The target is bacterial small ribosomal subunit protein uS9: MTKTIEKESKNKEELINFKGKFIAAIGRRKTAGAQVRLYKNGAGIITINQQKISQYLPTDYLRAVVSQPLKLTGHLKDLDFSIVAKGSGKKSQAEAMRHGIARALILLDKELKPVFKPKGWLTRDSRKKERKKPGLKKARRAPQWAKR

The starting binder is an antibody Fv: VH: DVQLQESGPSLVKPSQTLSLTCSVTGDSDGNSISSWIRKFPGNRLEYMGYVNRGGNTEYNPSLKSRISITRDTSKNQYYLDLNSVTTEDTATYYCANTRYGYWGQGTLVTVSA VL: DIVLTQSPATLSVTPGNSVSLSCRASQSIDMTLHWYQQKSHESPRLLIKFARSRLSGIPSRFSGSGSGTDFTLSINSVETEDFGMYFCQQGPELIETFGGGTKLEIK

Structure prediction before any mutation:
Amino acid sequence: MTKTIEKESKNKEELINFKGKFIAAIGRRKTAGAQVRLYKNGAGIITINQQKISQYLPTDYLRAVVSQPLKLTGHLKDLDFSIVAKGSGKKSQAEAMRHGIARALILLDKELKPVFKPKGWLTRDSRKKERKKPGLKKARRAPQWAKR
Amino acid sequence: DVQLQESGPSLVKPSQTLSLTCSVTGDSDGNSISSWIRKFPGNRLEYMGYVNRGGNTEYNPSLKSRISITRDTSKNQYYLDLNSVTTEDTATYYCANTRYGYWGQGTLVTVSA
Amino acid sequence: DIVLTQSPATLSVTPGNSVSLSCRASQSIDMTLHWYQQKSHESPRLLIKFARSRLSGIPSRFSGSGSGTDFTLSINSVETEDFGMYFCQQGPELIETFGGGTKLEIK
């Protein structure tokens, strides 16, 4: 019992302290967003909103959605991820996380792009309604995001 | 530069346990997956299994009852134990991280009475 | 289990000529196929990742192609240092497998 609490605290402290370098990427699905941090030389740990993936995503289906890019490329056991997910429901969040993980993996290894592209994991489904206000539709702020 | 180096006996008797050590030196983004691969006479390669940074393992089903891969994080070493060897386990054993293309030089282990 | 079948087993070529080495997977592996070279008394050397991606430092005469089940390693204008064994390997999240190899030898 006590050692479990210490282990979780050490894991949280390690991720918060940013002792290792990380690669950042953003994933999106409908109104859901995922801020993904990829850490090299990891142990296969995925945390979502400072919880283990098994705690945050209770079903095997949702966990599989998040893990798909890692499983396909053989990175399920050698990278760590710290993800902040928000918006919409757990299914949309899982898809946003998959999108962000795929993007982070491509920043790690550009040669993964041809592997992900046929799967559709690099595109955001943008079929949510746009705002209808007359006049101005502001440009997205993707340039700052894309520079990472 | 990541370097991997195998060490251990070059001769093991049948029914004994083959034990090898891989020492890892240099900076490495790939040392999170520590693998053992062997090459038989006749040039057939077989992936034996791995241990990751967290101590999780996955083994080739053909070896699952006989193999153990472990690591010592404080020494930057990982280990292969293959139990109950026979002459058919004679091979050159490599430690490797195949994801990044890092391989040791290999060590020939002969299983003979 | 995924089986990788390489052909031919041996390929004799005169330096300067071009060759193609084949690897066929028993089921689709998308693009998760990798190519290694191994010369006598050396460790395997990774040449190509994900079917087509040549690693840094690998000469441009090496190229890979294919997806699904049929993959090819091409060597344009073979040089004397290219002789040796060539292996294909697939290795997503499960136990990785290797092909039986193609020996490239001087004609």

The site comprises target loops around Lys40–Gly44 and Gly74–Asp78, beside a largely helical surface that includes Leu72, Leu112, Pro114 and Val115. VH faces the loops and VL mainly the helices. Numbering is sequential along each chain, and residues without a VH or VL prefix belong to the target. All structures and binding outcomes here are computed predictions, not measurements. Each design is made from, and compared with, the best so far, called the incumbent.

Design 1 is VL p.Ser53Ala, in CDR-L2, where the serine rests against Glu111. After this swap, the predicted interaction is undisturbed, and the starting Fv remains the incumbent. Alanine only grazes Glu111, while VH Glu58 gains a salt bridge to Lys77. The hydroxyl appears dispensable.

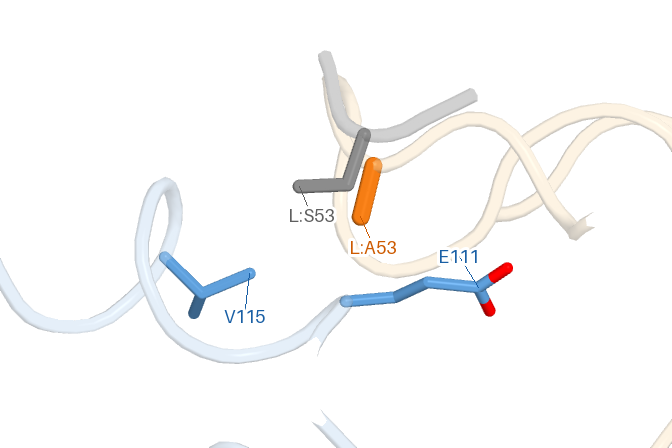
VL p.Ser53Ala near Glu111 and Val115, with the old binder overlaid on the new pose (old side chain gray, new orange, target residues blue). Each close-up shows one of several predicted models, with close polar atoms joined by dashes; the text follows the consensus of the predictions, so the two can differ.

Design 2 is VH p.Gly54Glu, at a CDR-H2 glycine that just reaches Ala43. The predicted outcome is a loss of binding. Glutamate lies against Ala43, but the loop may need glycine's small size or backbone freedom more than this contact.

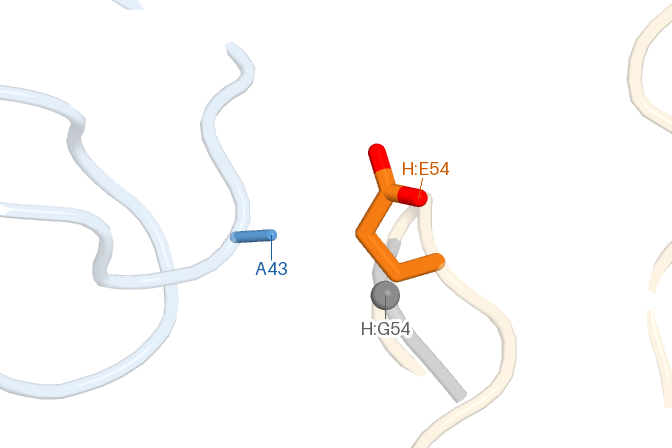
VH p.Gly54Glu beside Ala43.

Design 3 is VH p.Arg99Tyr, in CDR-H3. The arginine hydrogen-bonds to the Gly74 backbone, lies against His75 and pairs with Asp78. For this swap, predicted binding is steady, and the incumbent stays. Tyrosine still meets His75 and hydrogen-bonds to it and Asp109, plausibly offsetting the lost bonds.

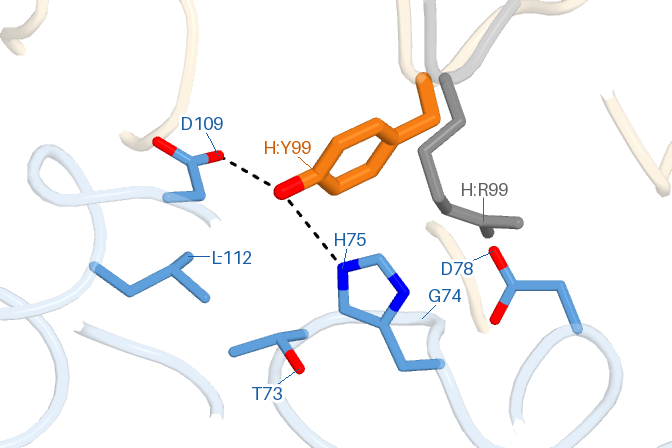
VH p.Arg99Tyr among Gly74, His75, Asp78 and Asp109.

Design 4 is VL p.Asp30Asn, at a CDR-L1 aspartate salt-bridged to Lys119. The computed verdict is destabilizing for binding. Asparagine only brushes Leu72 and Lys119, although VH Glu58 gains a bridge to Lys77. Since the amide is similar in size to the acid, the missing charge is the likely cause.

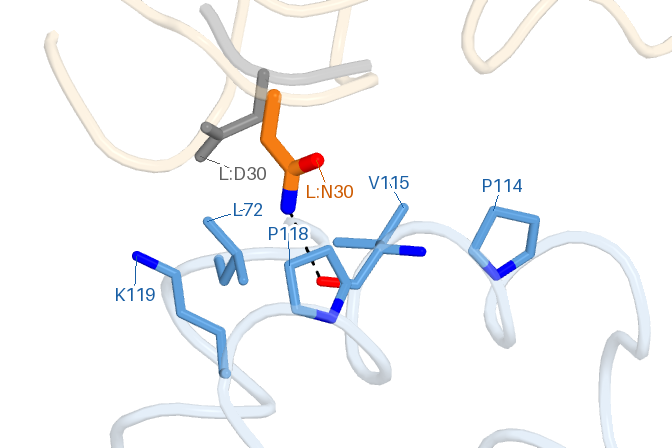
VL p.Asp30Asn near Leu72 and Lys119.

Design 5 is VH p.Arg99Lys, replacing the arginine that engages Gly74, His75 and Asp78. Carrying this swap, the binder is expected to attach more firmly, and it becomes the incumbent. Lysine keeps the backbone hydrogen bond and settles against Gly74 without the Asp78 bridge, while VL Lys49 gains contact with Glu111. A slimmer side chain may fit this loop more easily.

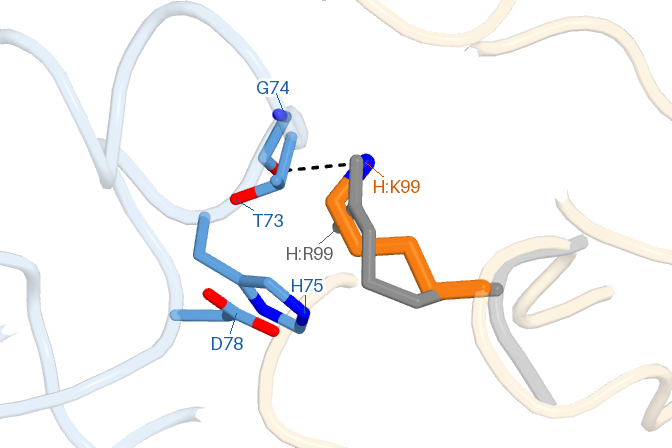
VH p.Arg99Lys beside Gly74, His75 and Asp78.

Design 6 is VH p.Ser28Thr/p.Gly30Asp with VL p.Thr32Asn/p.Pro92Ile. In VH, the serine's backbone bonds to Asn41 and the glycine has no stable contact. In VL, the threonine meets Leu72 and the CDR-L3 proline skims Lys71, Leu72 and Gly74. Due to these swaps, the modelled interaction is reinforced, and all are kept. VH Thr28 disengages, but VH Asp30 pairs with Lys40, VL Asn32 hydrogen-bonds to the Leu72 backbone, and VL Ile92 covers Lys71 and Leu72. Charge pairing and added packing could both help, though no swap is isolated.

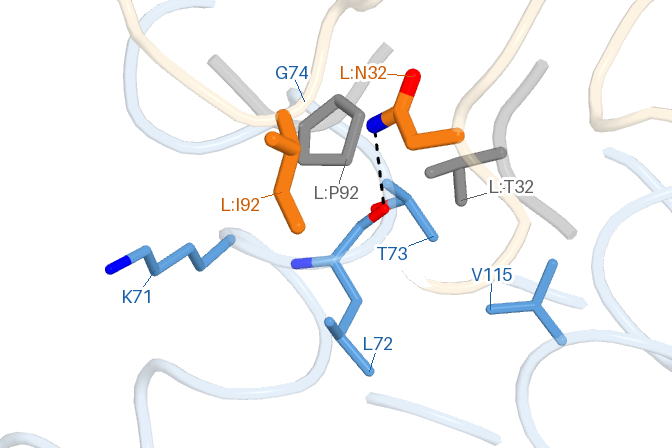
VL p.Thr32Asn/p.Pro92Ile near Lys71, Leu72 and Gly74.

Design 7 is VH p.Gly54Trp, again at the glycine bordering Ala43. The predicted outcome is a large loss of binding. Tryptophan contacts Ala43, but VH Asn52 loses its hydrogen bonds to the Ala43 and Lys77 backbones, and VH Tyr50 leaves Lys77. The bulky ring probably displaces CDR-H2.

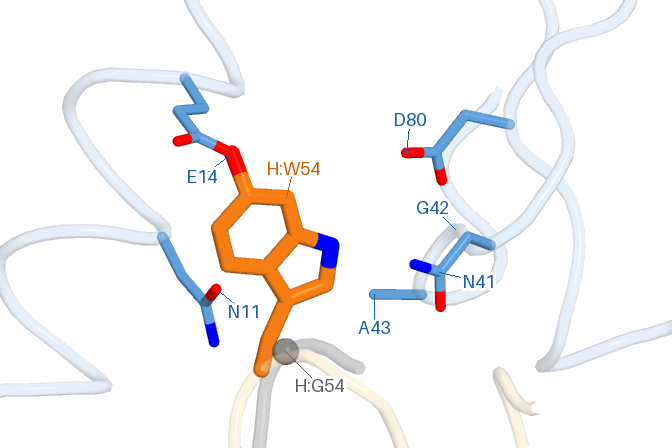
VH p.Gly54Trp near Asn41, Gly42 and Ala43, with the old binder overlaid on the new pose.

Design 8 is VL p.Ser53Ala/p.Gly91His. The serine now touches and hydrogen-bonds to Glu111, and the CDR-L3 glycine grazes Gly74. For this pair, predicted binding is higher, and both swaps enter the incumbent. Alanine stays against Glu111, histidine only skims Thr73 and Gly74, VL Glu93 gains a salt bridge to Lys71, and VH Ser32 reaches Gly42. Alanine alone is neutral in design 1, which suggests an indirect effect of histidine, although the backgrounds differ.

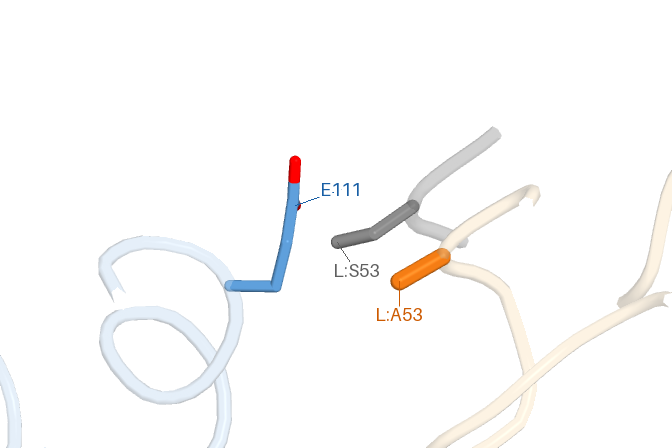
VL p.Ser53Ala beside Glu111.

Design 9 is VH p.Tyr50Arg/p.Tyr100Phe with VL p.Asn32Ile/p.Leu94Val. VH Tyr50 and VL Leu94 lie against Lys77, VH Tyr100 brushes Asp78, and VL Asn32 bonds to the Leu72 backbone. The computed verdict is strongly destabilizing. The pose shifts: arginine bonds to Asn41 and Gly42, phenylalanine meets His75, Leu108 and Asp109, isoleucine covers Leu72–Gly74, and valine retains Lys77. These contacts apparently cannot replace the lost Leu72 hydrogen bond and the bridge from VH Asp30 to Lys40.

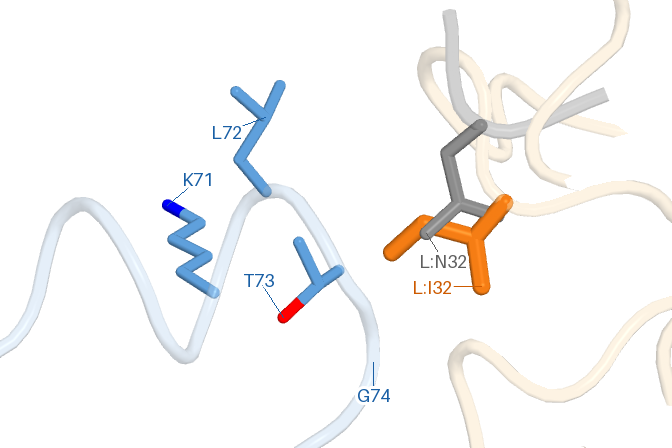
VL p.Asn32Ile beside Lys71–Gly74.

Design 10 is VH p.Asn56Leu with VL p.Asn32Arg/p.Lys49Glu/p.Phe50Leu. VH Asn56 grazes Ala43, VL Asn32 bonds to Leu72, framework VL Lys49 pairs with Asp109 and touches Glu111, and VL Phe50 covers Thr73, Leu112 and Val115. With these swaps, the binder is expected to attach far less firmly. No reliable pose emerges, so contacts cannot explain the result. Repulsion between the new glutamate and the target's acids is one possibility.

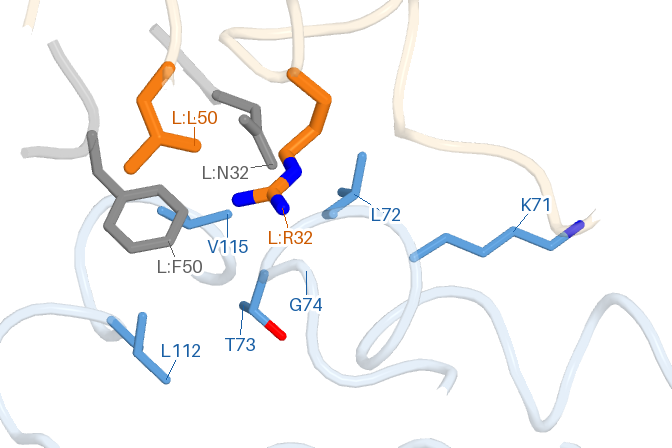
VL p.Asn32Arg/p.Phe50Leu with Leu72, Thr73, Leu112 and Val115.

Design 11 is VH p.Ser32Thr/p.Gly55Asn with VL p.Arg52Val/p.Ile92Asp. The CDR-H1 serine sits among Asn41, Gly42 and Asp78, bonding to the Asp78 backbone, while the glycine has no stable partner. The arginine meets Pro114, and the isoleucine Lys71 and Leu72. Due to these swaps, the modelled interaction is severely undermined. Threonine contacts Lys40 and Asn41 and bonds to the Asp78 side chain, asparagine stays unengaged, valine scarcely reaches Pro114, and aspartate makes no lasting contact. Lost nonpolar packing may contribute, as may the departure of VH Asn52 from Ala43.

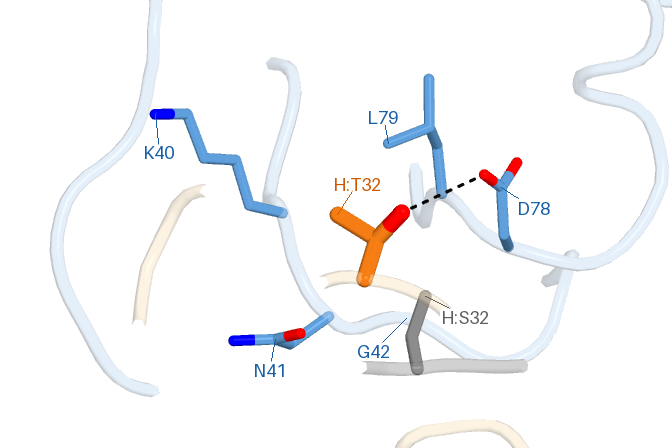
VH p.Ser32Thr among Lys40, Asn41 and Asp78.

Design 12 is VH p.Arg53Thr/p.Gly54Gln with VL p.Phe50Leu/p.Ile92Val. The VH pair borders Asn41–Ala43, the phenylalanine covers Thr73, Leu112 and Val115, and the isoleucine meets Lys71 and Leu72. The predicted outcome is a large loss of binding. Glutamine contacts Ala43, but threonine only skims that loop, leucine keeps just Leu112, and valine just Lys71. Reduced packing and a disturbed CDR-H2 are both plausible causes.

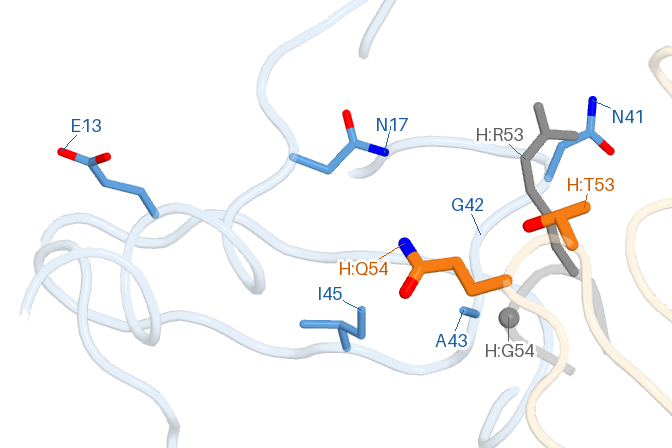
VH p.Arg53Thr/p.Gly54Gln near Asn41, Gly42 and Ala43.

Design 13 is VH p.Lys99Asn, at the lysine that touches and bonds to Gly74. For this swap, predicted binding is steady, and lysine is retained. Asparagine preserves the Gly74 backbone hydrogen bond and adds one to Asp78, suggesting that positive charge is unnecessary here.

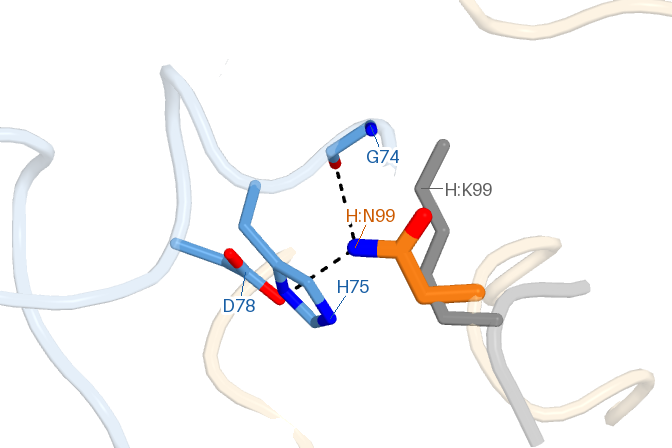
VH p.Lys99Asn beside Gly74, His75 and Asp78.

Design 14 is VL p.Met31Val/p.His91Leu. The CDR-L1 methionine spans Pro114 and Val115, and the histidine grazes Thr73 and Gly74. The computed verdict is strongly destabilizing. Valine reaches only Val115, leucine brushes Lys71 and Gly74, and VH Ser32 loses its Asp78 backbone bond. Either valine's shorter reach or an indirect effect of leucine could be responsible.

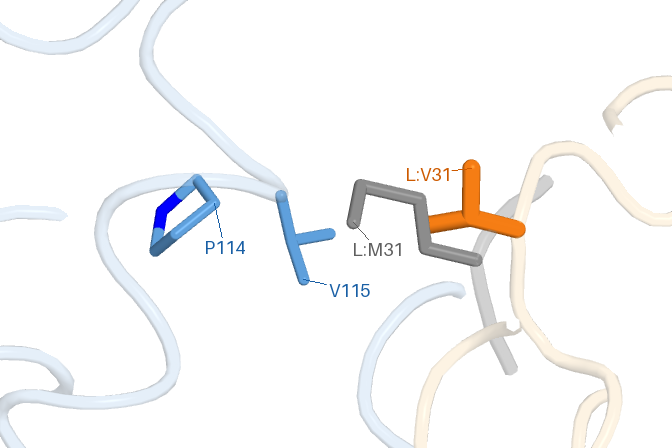
VL p.Met31Val beside Pro114 and Val115.

Design 15 is VH p.Asp30Ser/p.Ser32Asp/p.Arg53Gln with VL p.Phe50Leu. The old VH residues engage Lys40–Gly42 and Asp78, and the phenylalanine Thr73, Leu112 and Val115. Carrying these swaps, the binder is expected to attach less firmly. Serine forfeits the Lys40 bridge, aspartate and glutamine keep Asn41 but lose Gly42, and leucine loses Thr73. The new aspartate also lies close to Asp78, probably adding repulsion.

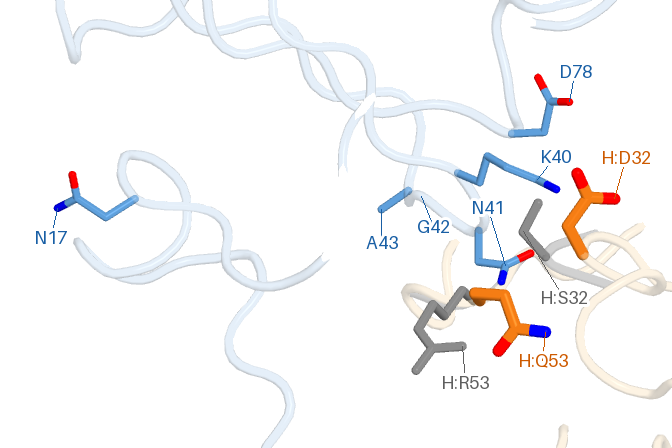
VH p.Ser32Asp/p.Arg53Gln near Asn41, Gly42 and Asp78.

Design 16 is VL p.His91Arg, at the histidine skimming Thr73 and Gly74. Due to this swap, the modelled interaction is undermined. Arginine scarcely reaches Gly74, so its own contacts explain little. VH gains contacts with Asn41 and Lys77 but loses others with Gly42, Gly74 and Asp78, suggesting that this position influences how the Fv sits.

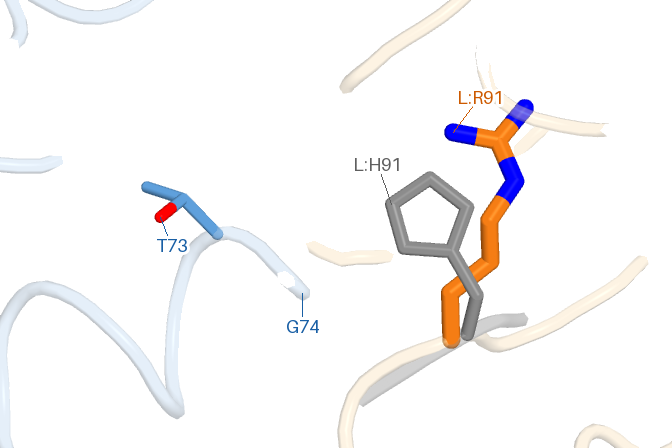
VL p.His91Arg near Thr73 and Gly74.

Design 8 is the best overall, with predicted binding far better than at the start. It carries VH p.Ser28Thr/p.Gly30Asp/p.Arg99Lys and VL p.Thr32Asn/p.Ser53Ala/p.Gly91His/p.Pro92Ile.

Its sequence is: VH: DVQLQESGPSLVKPSQTLSLTCSVTGDTDDNSISSWIRKFPGNRLEYMGYVNRGGNTEYNPSLKSRISITRDTSKNQYYLDLNSVTTEDTATYYCANTKYGYWGQGTLVTVSA VL: DIVLTQSPATLSVTPGNSVSLSCRASQSIDMNLHWYQQKSHESPRLLIKFARARLSGIPSRFSGSGSGTDFTLSINSVETEDFGMYFCQQHIELIETFGGGTKLEIK

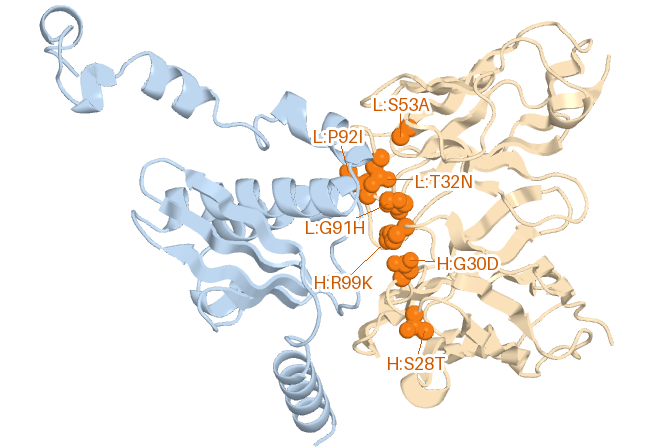
The final complex, with the target pale blue, the binder pale orange and side chains that differ from the start as orange spheres.

Against the target's loops, the predictions favor compact or slender polar side chains that bond to backbone: VH Ser32 to Asp78, VH Asn52 to Ala43 and Lys77, and lysine or asparagine at VH position 99 to Gly74. Against the helices, they favor the hydrogen bond from VL Asn32 and ample nonpolar side chains at VL Met31, VL Phe50 and VL Ile92, although that evidence comes from combined swaps. Complementary charges complete the modelled interface: VL Asp30 with Lys119, the only one of these pairs tested alone, VH Asp30 with Lys40, VL Lys49 with Asp109, and VL Glu93 with Lys71.

The predictions disfavor larger residues at VH Gly54, neutralizing VL Asp30, and arginine in place of VL His91. Less certainly, they also disfavor shrinking the nonpolar side chains or placing acids beside Asp78 and Asp109.